A tyrosine stands among the nonpolar side chains of a helical surface on the target, a DUF6074 family protein from Bradyrhizobium. An 85-residue minibinder is modelled against this surface. Every structure and binding verdict here comes from computation rather than experiment.

Target: MAEVLPFPIARRRDFIRKQATHAARMNPDAAVRYVERQLLAQRDAMRRRGIAESLINRELHGMTAAMYAEFLQARSVMGGA

Starting binder: SKLLKYKKKEAKKLKAARKADDEDAFFNIAFNTAKEILRAAIFGEVEKAIKKSKSGSVARLIALHLSAPENYDKFFEEDDFDDFD

Modelled complex:
């Protein structure tokens, strides 16, 4: 599974957190378009590497689930003060 | 809310793909469902969708999609997503 990732797992987690935190500061319409654009860019990068579609979708599913968790956490931190 | 509309039909397709060992269909459906869950979170609609759903089916759909794929059989075995019929 590590071989299908476009970069090391630590950079993947940093990337996901950065995207979710950024989206948490946008209005909802902009945030959805932003996140979708980032996911499609990752899909296209994996396609260029010749990764099978089922493995790409598995990775995108994992990234999206992680973004959901990070988005909720970022939103919670913004509300805690 | 799109999450309420993104409902038991998609959950049934996911269960069918899992039973058929069709990994391409399974992960395509899983990714699309996770996108709709994230969209609902961004629009602040997840809590409302959970409250409006009967029998907690939206909450179970979300829990399924936050789980590792090896745990999906337990969700399908314990509960059916037919509650919205």
């Amino acid at each position: 599974m590590a071989e299908v990732l476009p970069f090391p797992i630590a950079r993947r987690r940093d990337f996901i957190r950065k995207q979710a935190t950024h989206a948490a500061r946008m209005n909802p319409d902009a945030a959805v378009r932003y996140v979708e654009r980032q996911l499609l860019a990752q899909r296209d990068a994996m396609r260029r590497r010749g990764i099978a579609e089922s493995l790409i979708n598995r990775e995108l599913h994992g990234m999206t689930a992680a973004m959901y968790a990070e988005f909720l956490q970022a939103r919670s931190v913004m509300g805690g003060a | 809310s799109k999450l309420l509309k993104y409902k038991k039909k998609e959950a049934k397709k996911l269960k069918a793909a899992r039973k058929a060992d069709d990994e391409d269909a399974f992960f395509n459906i899983a990714f699309n469902t996770a996108k709709e869950i994230l969209r609902a979170a961004i629009f602040g609609e997840v809590e409302k969708a959970i409250k409006k759903s009967k029998s907690g089916s939206v909450a179970r759909l979300i829990a399924l999609h936050l789980s590792a794929p090896e745990n999906y059989d337990k969700f399908f075995e314990e509960d059916d997503f037919d509650d919205f019929d």

That tyrosine is target Y68, initially contacted by binder I37, L38, A41, I62 and L66. The binder's second helix supplies most contacts, with others from its fourth. Each mutant is made from, and compared with, the parent sequence, meaning the best design so far.

## Mutant 1

Q: Does A41→W make a better or a worse predicted binder?

A: A far worse one. Binder A41, in helix 2, nestles against target Y68 and F71. Tryptophan yields no reliable pose, probably because its large ring cannot fit where a methyl group sits.

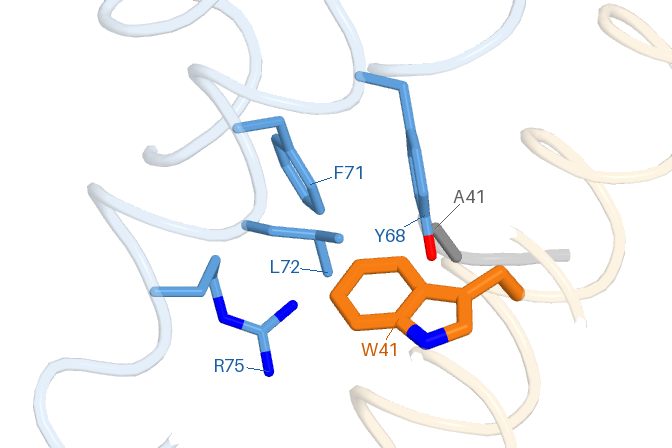
A41→W (old side chain gray, new orange) beside target Y68 and F71 (blue). Throughout, dashed lines are the polar contacts of just the one model drawn; the description keeps to bonds found in a majority of the models.

## Mutant 2

Q: Which is predicted to bind more tightly, L38→Q or the parent sequence?

A: The parent sequence, by far. Binder L38, in helix 2, packs against target T64, M67 and Y68. With glutamine, no convincing complex forms in the model, suggesting that this largely nonpolar patch cannot satisfy an amide.

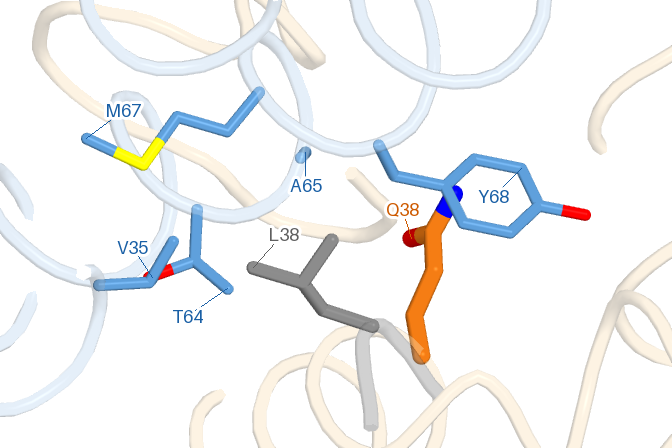
L38→Q, overlaid on the earlier pose, with target T64, M67 and Y68.

## Mutant 3

Q: Would adopting L38→N improve predicted binding?

A: No, it is a large setback. Asparagine is nearer leucine's shape, yet its pose is also uncertain. Both amides fail, so the patch around target M67 probably needs hydrophobic contact.

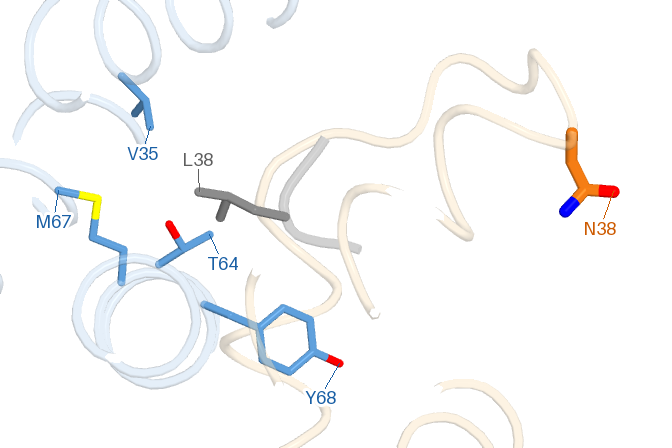
L38→N, overlaid on the earlier pose, with target T64, M67 and Y68.

## Mutant 4

Q: Does K35→R reduce predicted binding?

A: Yes, sharply. Binder K35, in helix 2, only grazes target L39 and T64. Arginine keeps the charge but leaves no dependable pose, which such light contacts do not explain.

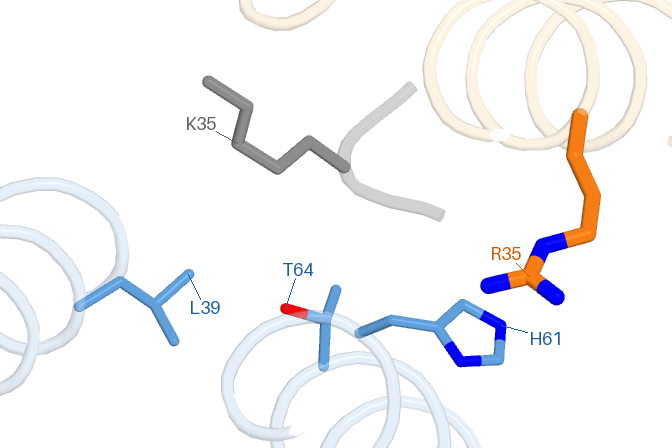
K35→R, overlaid on the earlier pose, with target L39 and T64.

## Mutant 5

Q: Does I42→Y make the modelled association less stable?

A: Yes, much less. Binder I42, in helix 2, packs against target P28, A31, V32 and F71, and its backbone hydrogen-bonds to target R75. Tyrosine also reaches target A23 and V35 but loses that bond. Its bulk and hydroxyl may suit this nonpolar pocket poorly.

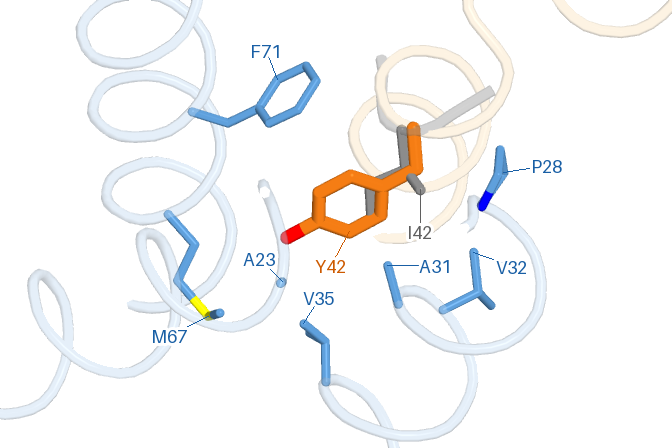
I42→Y among target A23, P28, A31, V32, V35 and F71.

## Mutant 6

Q: Is the predicted binder better or worse with R39→K?

A: Better. Binder R39, in helix 2, merely brushes target V32. Lysine packs against it and forms a salt bridge with target E36, so the slimmer chain seems to settle more closely. R39→K joins the parent sequence.

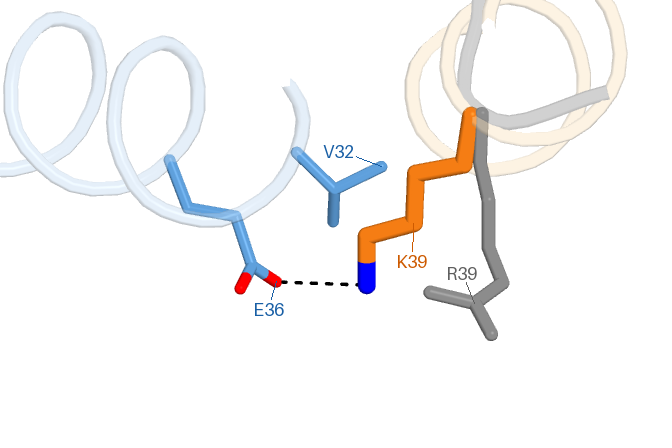
R39→K with target V32 and E36.

## Mutant 7

Q: Compare F27→Y plus I42→L with the parent sequence: which is expected to bind more tightly?

A: The parent sequence, by a wide margin. At binder position 27, in helix 2, tyrosine keeps target N57 and R58 but loses S54. Leucine 42 loses target P28 and the backbone bond to R75. These losses may matter, but neither mutation can be blamed individually.

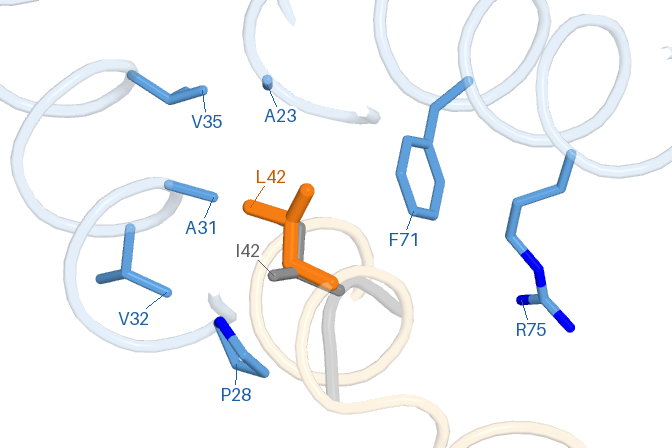
I42→L with target P28, A31, V32, F71 and R75.

## Mutant 8

Q: Would F43→Y with L66→F be a predicted improvement?

A: No, a setback. Binder residue 43, in helix 2, keeps target P28 and V32 and trades packing on D29 for a hydrogen bond. Residue 66, in helix 4, still contacts target A65 and Y68. Binder I42 loses its bond to target R75, and the cost cannot be assigned to either mutation.

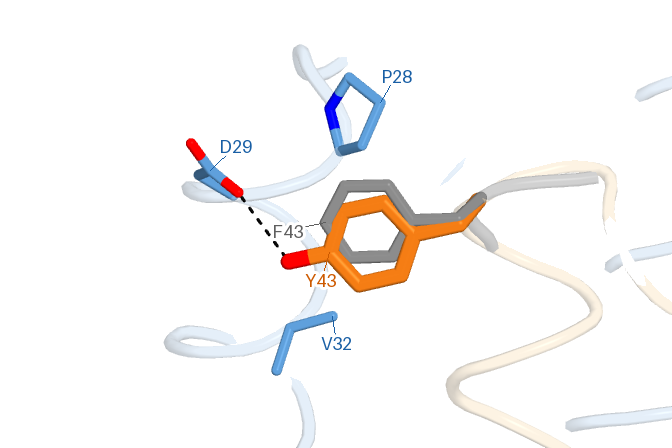
F43→Y with target P28, D29 and V32.

## Mutant 9

Q: Does H65→L weaken predicted binding?

A: Yes, it weakens it. Binder residue 65, in helix 4, keeps its backbone hydrogen bond to target H61. Binder V46 loses contact with target Y68, so the effect may be indirect.

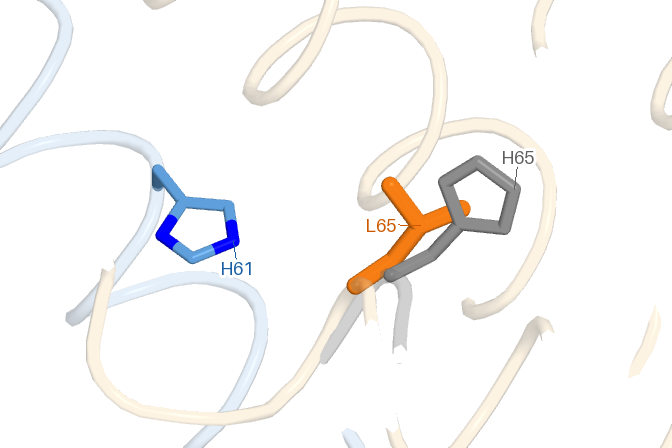
H65→L beside target H61.

## Mutant 10

Q: Does E47→I destabilize the modelled complex?

A: Yes, severely. Binder E47, in helix 3, forms a salt bridge with target R75. Isoleucine cannot pair with that charge, which may be why the binder is no longer placed with confidence.

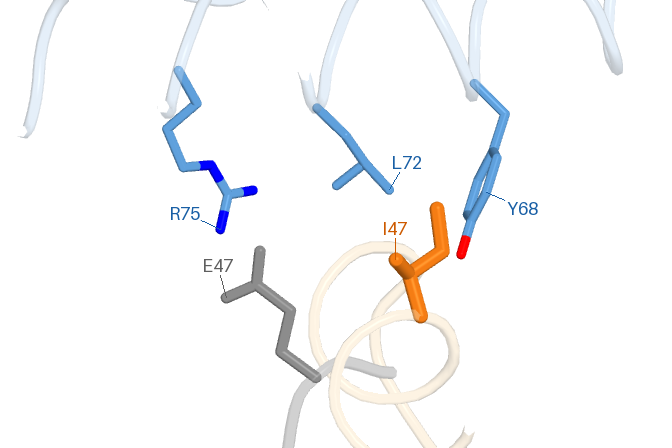
E47→I, overlaid on the earlier pose, with target Y68, L72 and R75.

## Mutant 11

Q: Does V46→I give a better or a worse predicted binder?

A: A worse one. Valine and isoleucine both pack against target Y68 from binder helix 3. The extra carbon may crowd this spot, though the contacts show no cause.

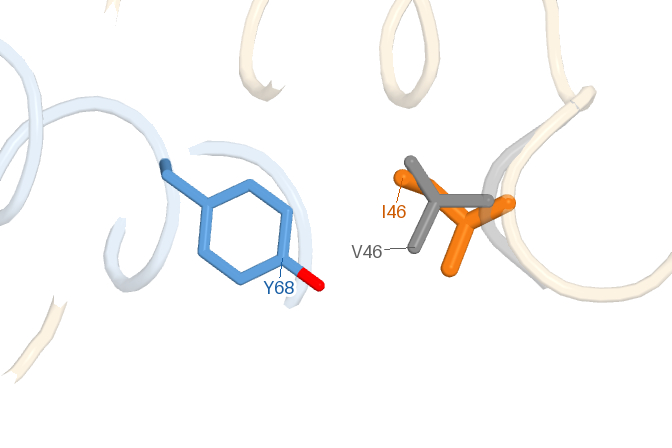
V46→I against target Y68.

## Mutant 12

Q: Which has tighter predicted binding, F27→Y with P69→A or the parent sequence?

A: The mutant. Binder Y27 keeps phenylalanine's contacts with target S54, N57 and R58, and A69, in helix 4, keeps proline's with target H61. Binder I42 gains target V35, while binder Y72 loses its hydrogen bond to H61. A hydroxyl may suit the polar patch, or removing proline may relax the helix, but their effects cannot be separated. Both mutations join the parent sequence.

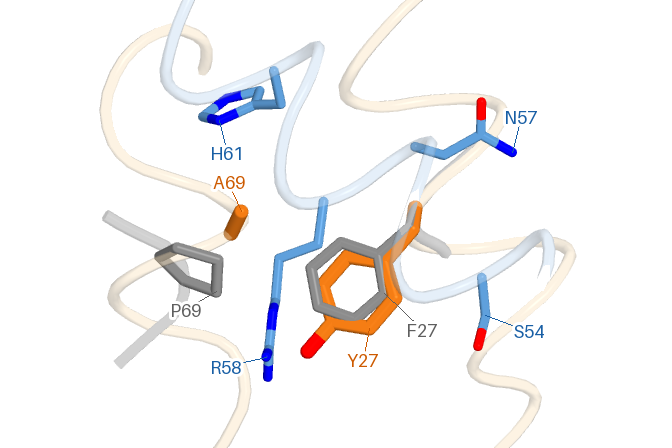
F27→Y and P69→A with target S54, N57, R58 and H61.

## Mutant 13

Q: Would switching to K39→M improve predicted binding?

A: No, it is a lateral change. Methionine gives up the salt bridge but packs against target V32 and E36. Close packing by a slender chain, which arginine did not achieve, seems more important than charge. The parent sequence keeps lysine.

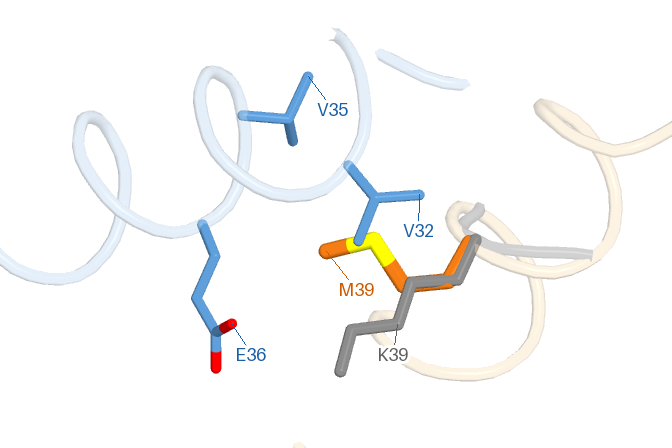
K39→M with target V32 and E36.

## Mutant 14

Q: Does D24→E with Y27→E reduce predicted binding?

A: Yes, greatly. In binder helix 2, E24 packs against target S54, which aspartate only skimmed. E27 keeps target R58 but loses S54 and N57, and the pose shifts. Losing the ring is a plausible cause, though it is not tested alone here.

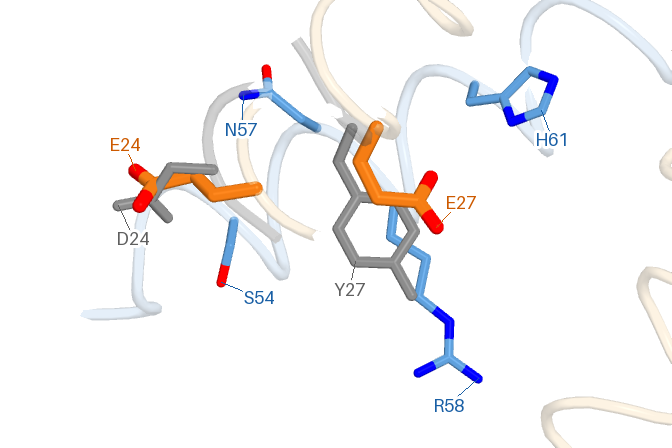
D24→E and Y27→E with target S54, N57 and R58.

## Mutant 15

Q: Does A69→N make the predicted association less stable?

A: Yes, far less. Binder A69 rests on target H61, whereas asparagine loses that contact and only grazes target R58. Binder F31 and I42 also lose target N57 and V35, respectively. The spot appears to favor a compact nonpolar residue.

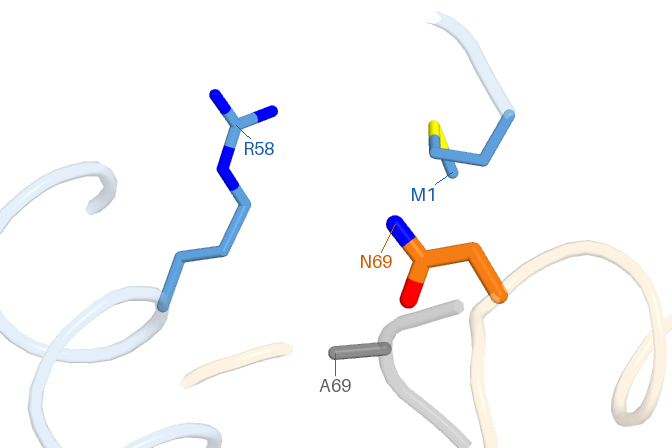
A69→N, with the old binder overlaid on the new pose, near target M1 and R58.

## Mutant 16

Q: Is the predicted binder better or worse with I42→A and A69→G?

A: Far worse. Binder A42 hardly reaches the pocket of target P28, A31, V32 and F71, and G69 scarcely meets target H61. Both mutations remove packing, so either or both could be responsible.

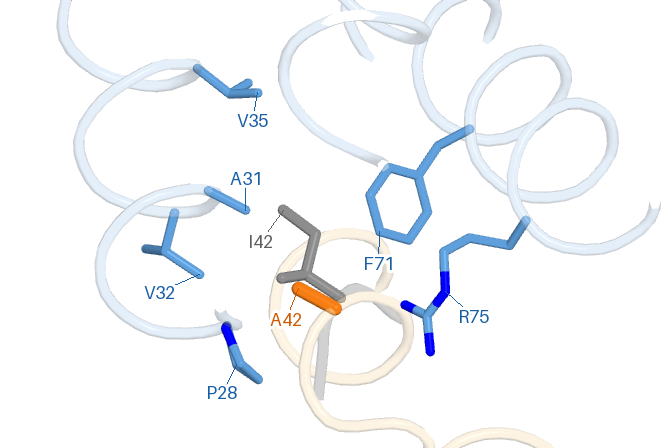
I42→A with target P28, A31, V32, V35 and F71.

## Mutant 17

Q: Which is expected to bind more tightly, Y27→R or the parent sequence?

A: The parent sequence, by a long way. Arginine still contacts target S54, N57 and R58, but brings a positive charge close to R58. Repulsion is likely, although glutamate's poor showing in a double mutant hints that the ring matters too.

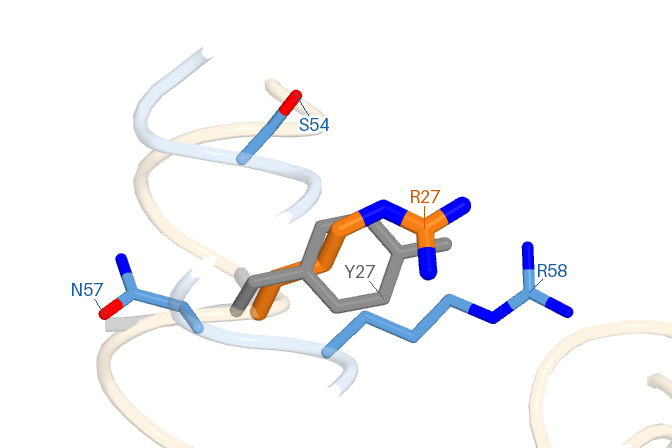
Y27→R with target S54, N57 and R58.

## Mutant 18

Q: Would V46→M with L66→F improve the predicted binder?

A: No, it is a major setback. Binder residue 46 now only skims target Y68, whether valine or methionine, and F66 keeps leucine's contacts with target A65 and Y68. Binder I42 loses target V35. Both mutants carrying F66 fall behind, which suggests crowding without isolating it.

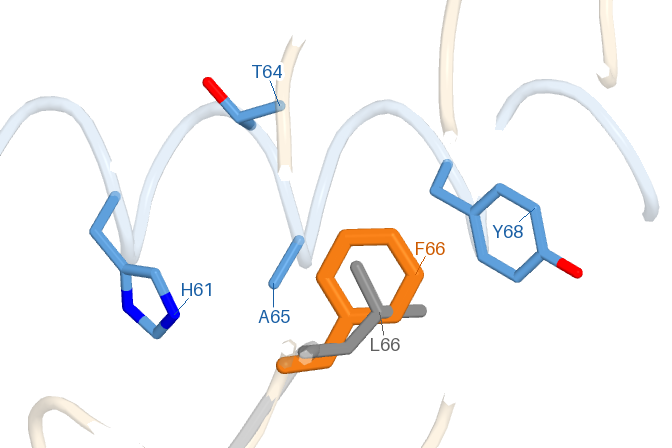
L66→F with target A65 and Y68.

## Mutant 19

Q: Does I42→L alone reduce predicted binding?

A: No, binding holds. Leucine keeps target A31, V32 and F71 but loses P28 and V35, while binder A41 gains F71. Mutant 7's large drop therefore seems to depend on the combination or its sequence background, which still included P69. The parent sequence keeps isoleucine.

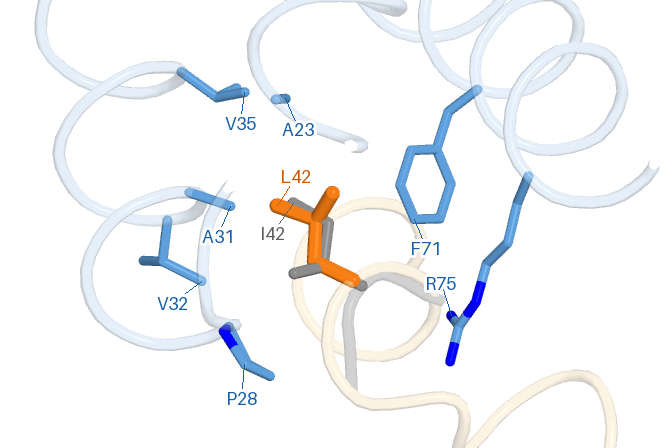
I42→L with target P28, A31, V32, V35 and F71.

## What the predictions favor

The best design is mutant 12, carrying R39→K, F27→Y and P69→A. Its modelled interface is confident, and its predicted binding is far better than the starting binder's.

Final binder: SKLLKYKKKEAKKLKAARKADDEDAFYNIAFNTAKEILKAAIFGEVEKAIKKSKSGSVARLIALHLSAAENYDKFFEEDDFDDFD

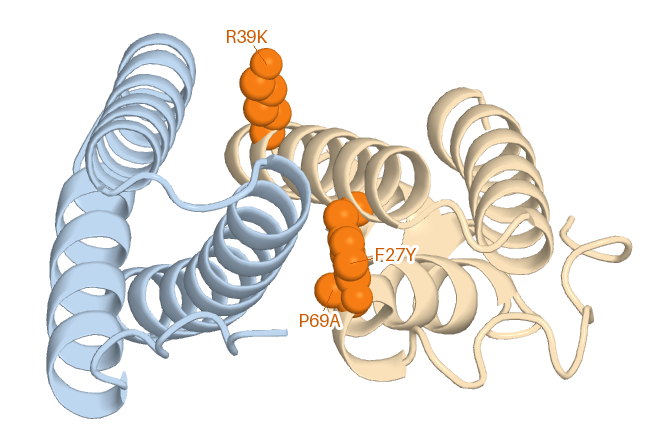
The final complex, with the target pale blue, the binder pale orange and side chains that differ from the start as orange spheres.

The predictions favor a closely fitted nonpolar core from binder helix 2: leucine at 38 against target M67 and Y68, a small residue at 41 against Y68, and isoleucine or leucine at 42 against A31, V32 and F71. Binder F31 and F43 add aromatic packing, though neither is tested alone.

Around that core, they favor an aromatic ring at binder position 27 against target N57 and R58, slender lysine or methionine at 39 against V32 and E36, and a compact residue at 69 against H61. Binder K35, V46, E47 and H65 are best retained, as is L66 on less direct evidence.

The changes to avoid are amides at binder positions 38 and 69, large rings at 41 and 42, and positive charge beside target R58. Even conservative swaps such as K35→R and V46→I lower predicted binding.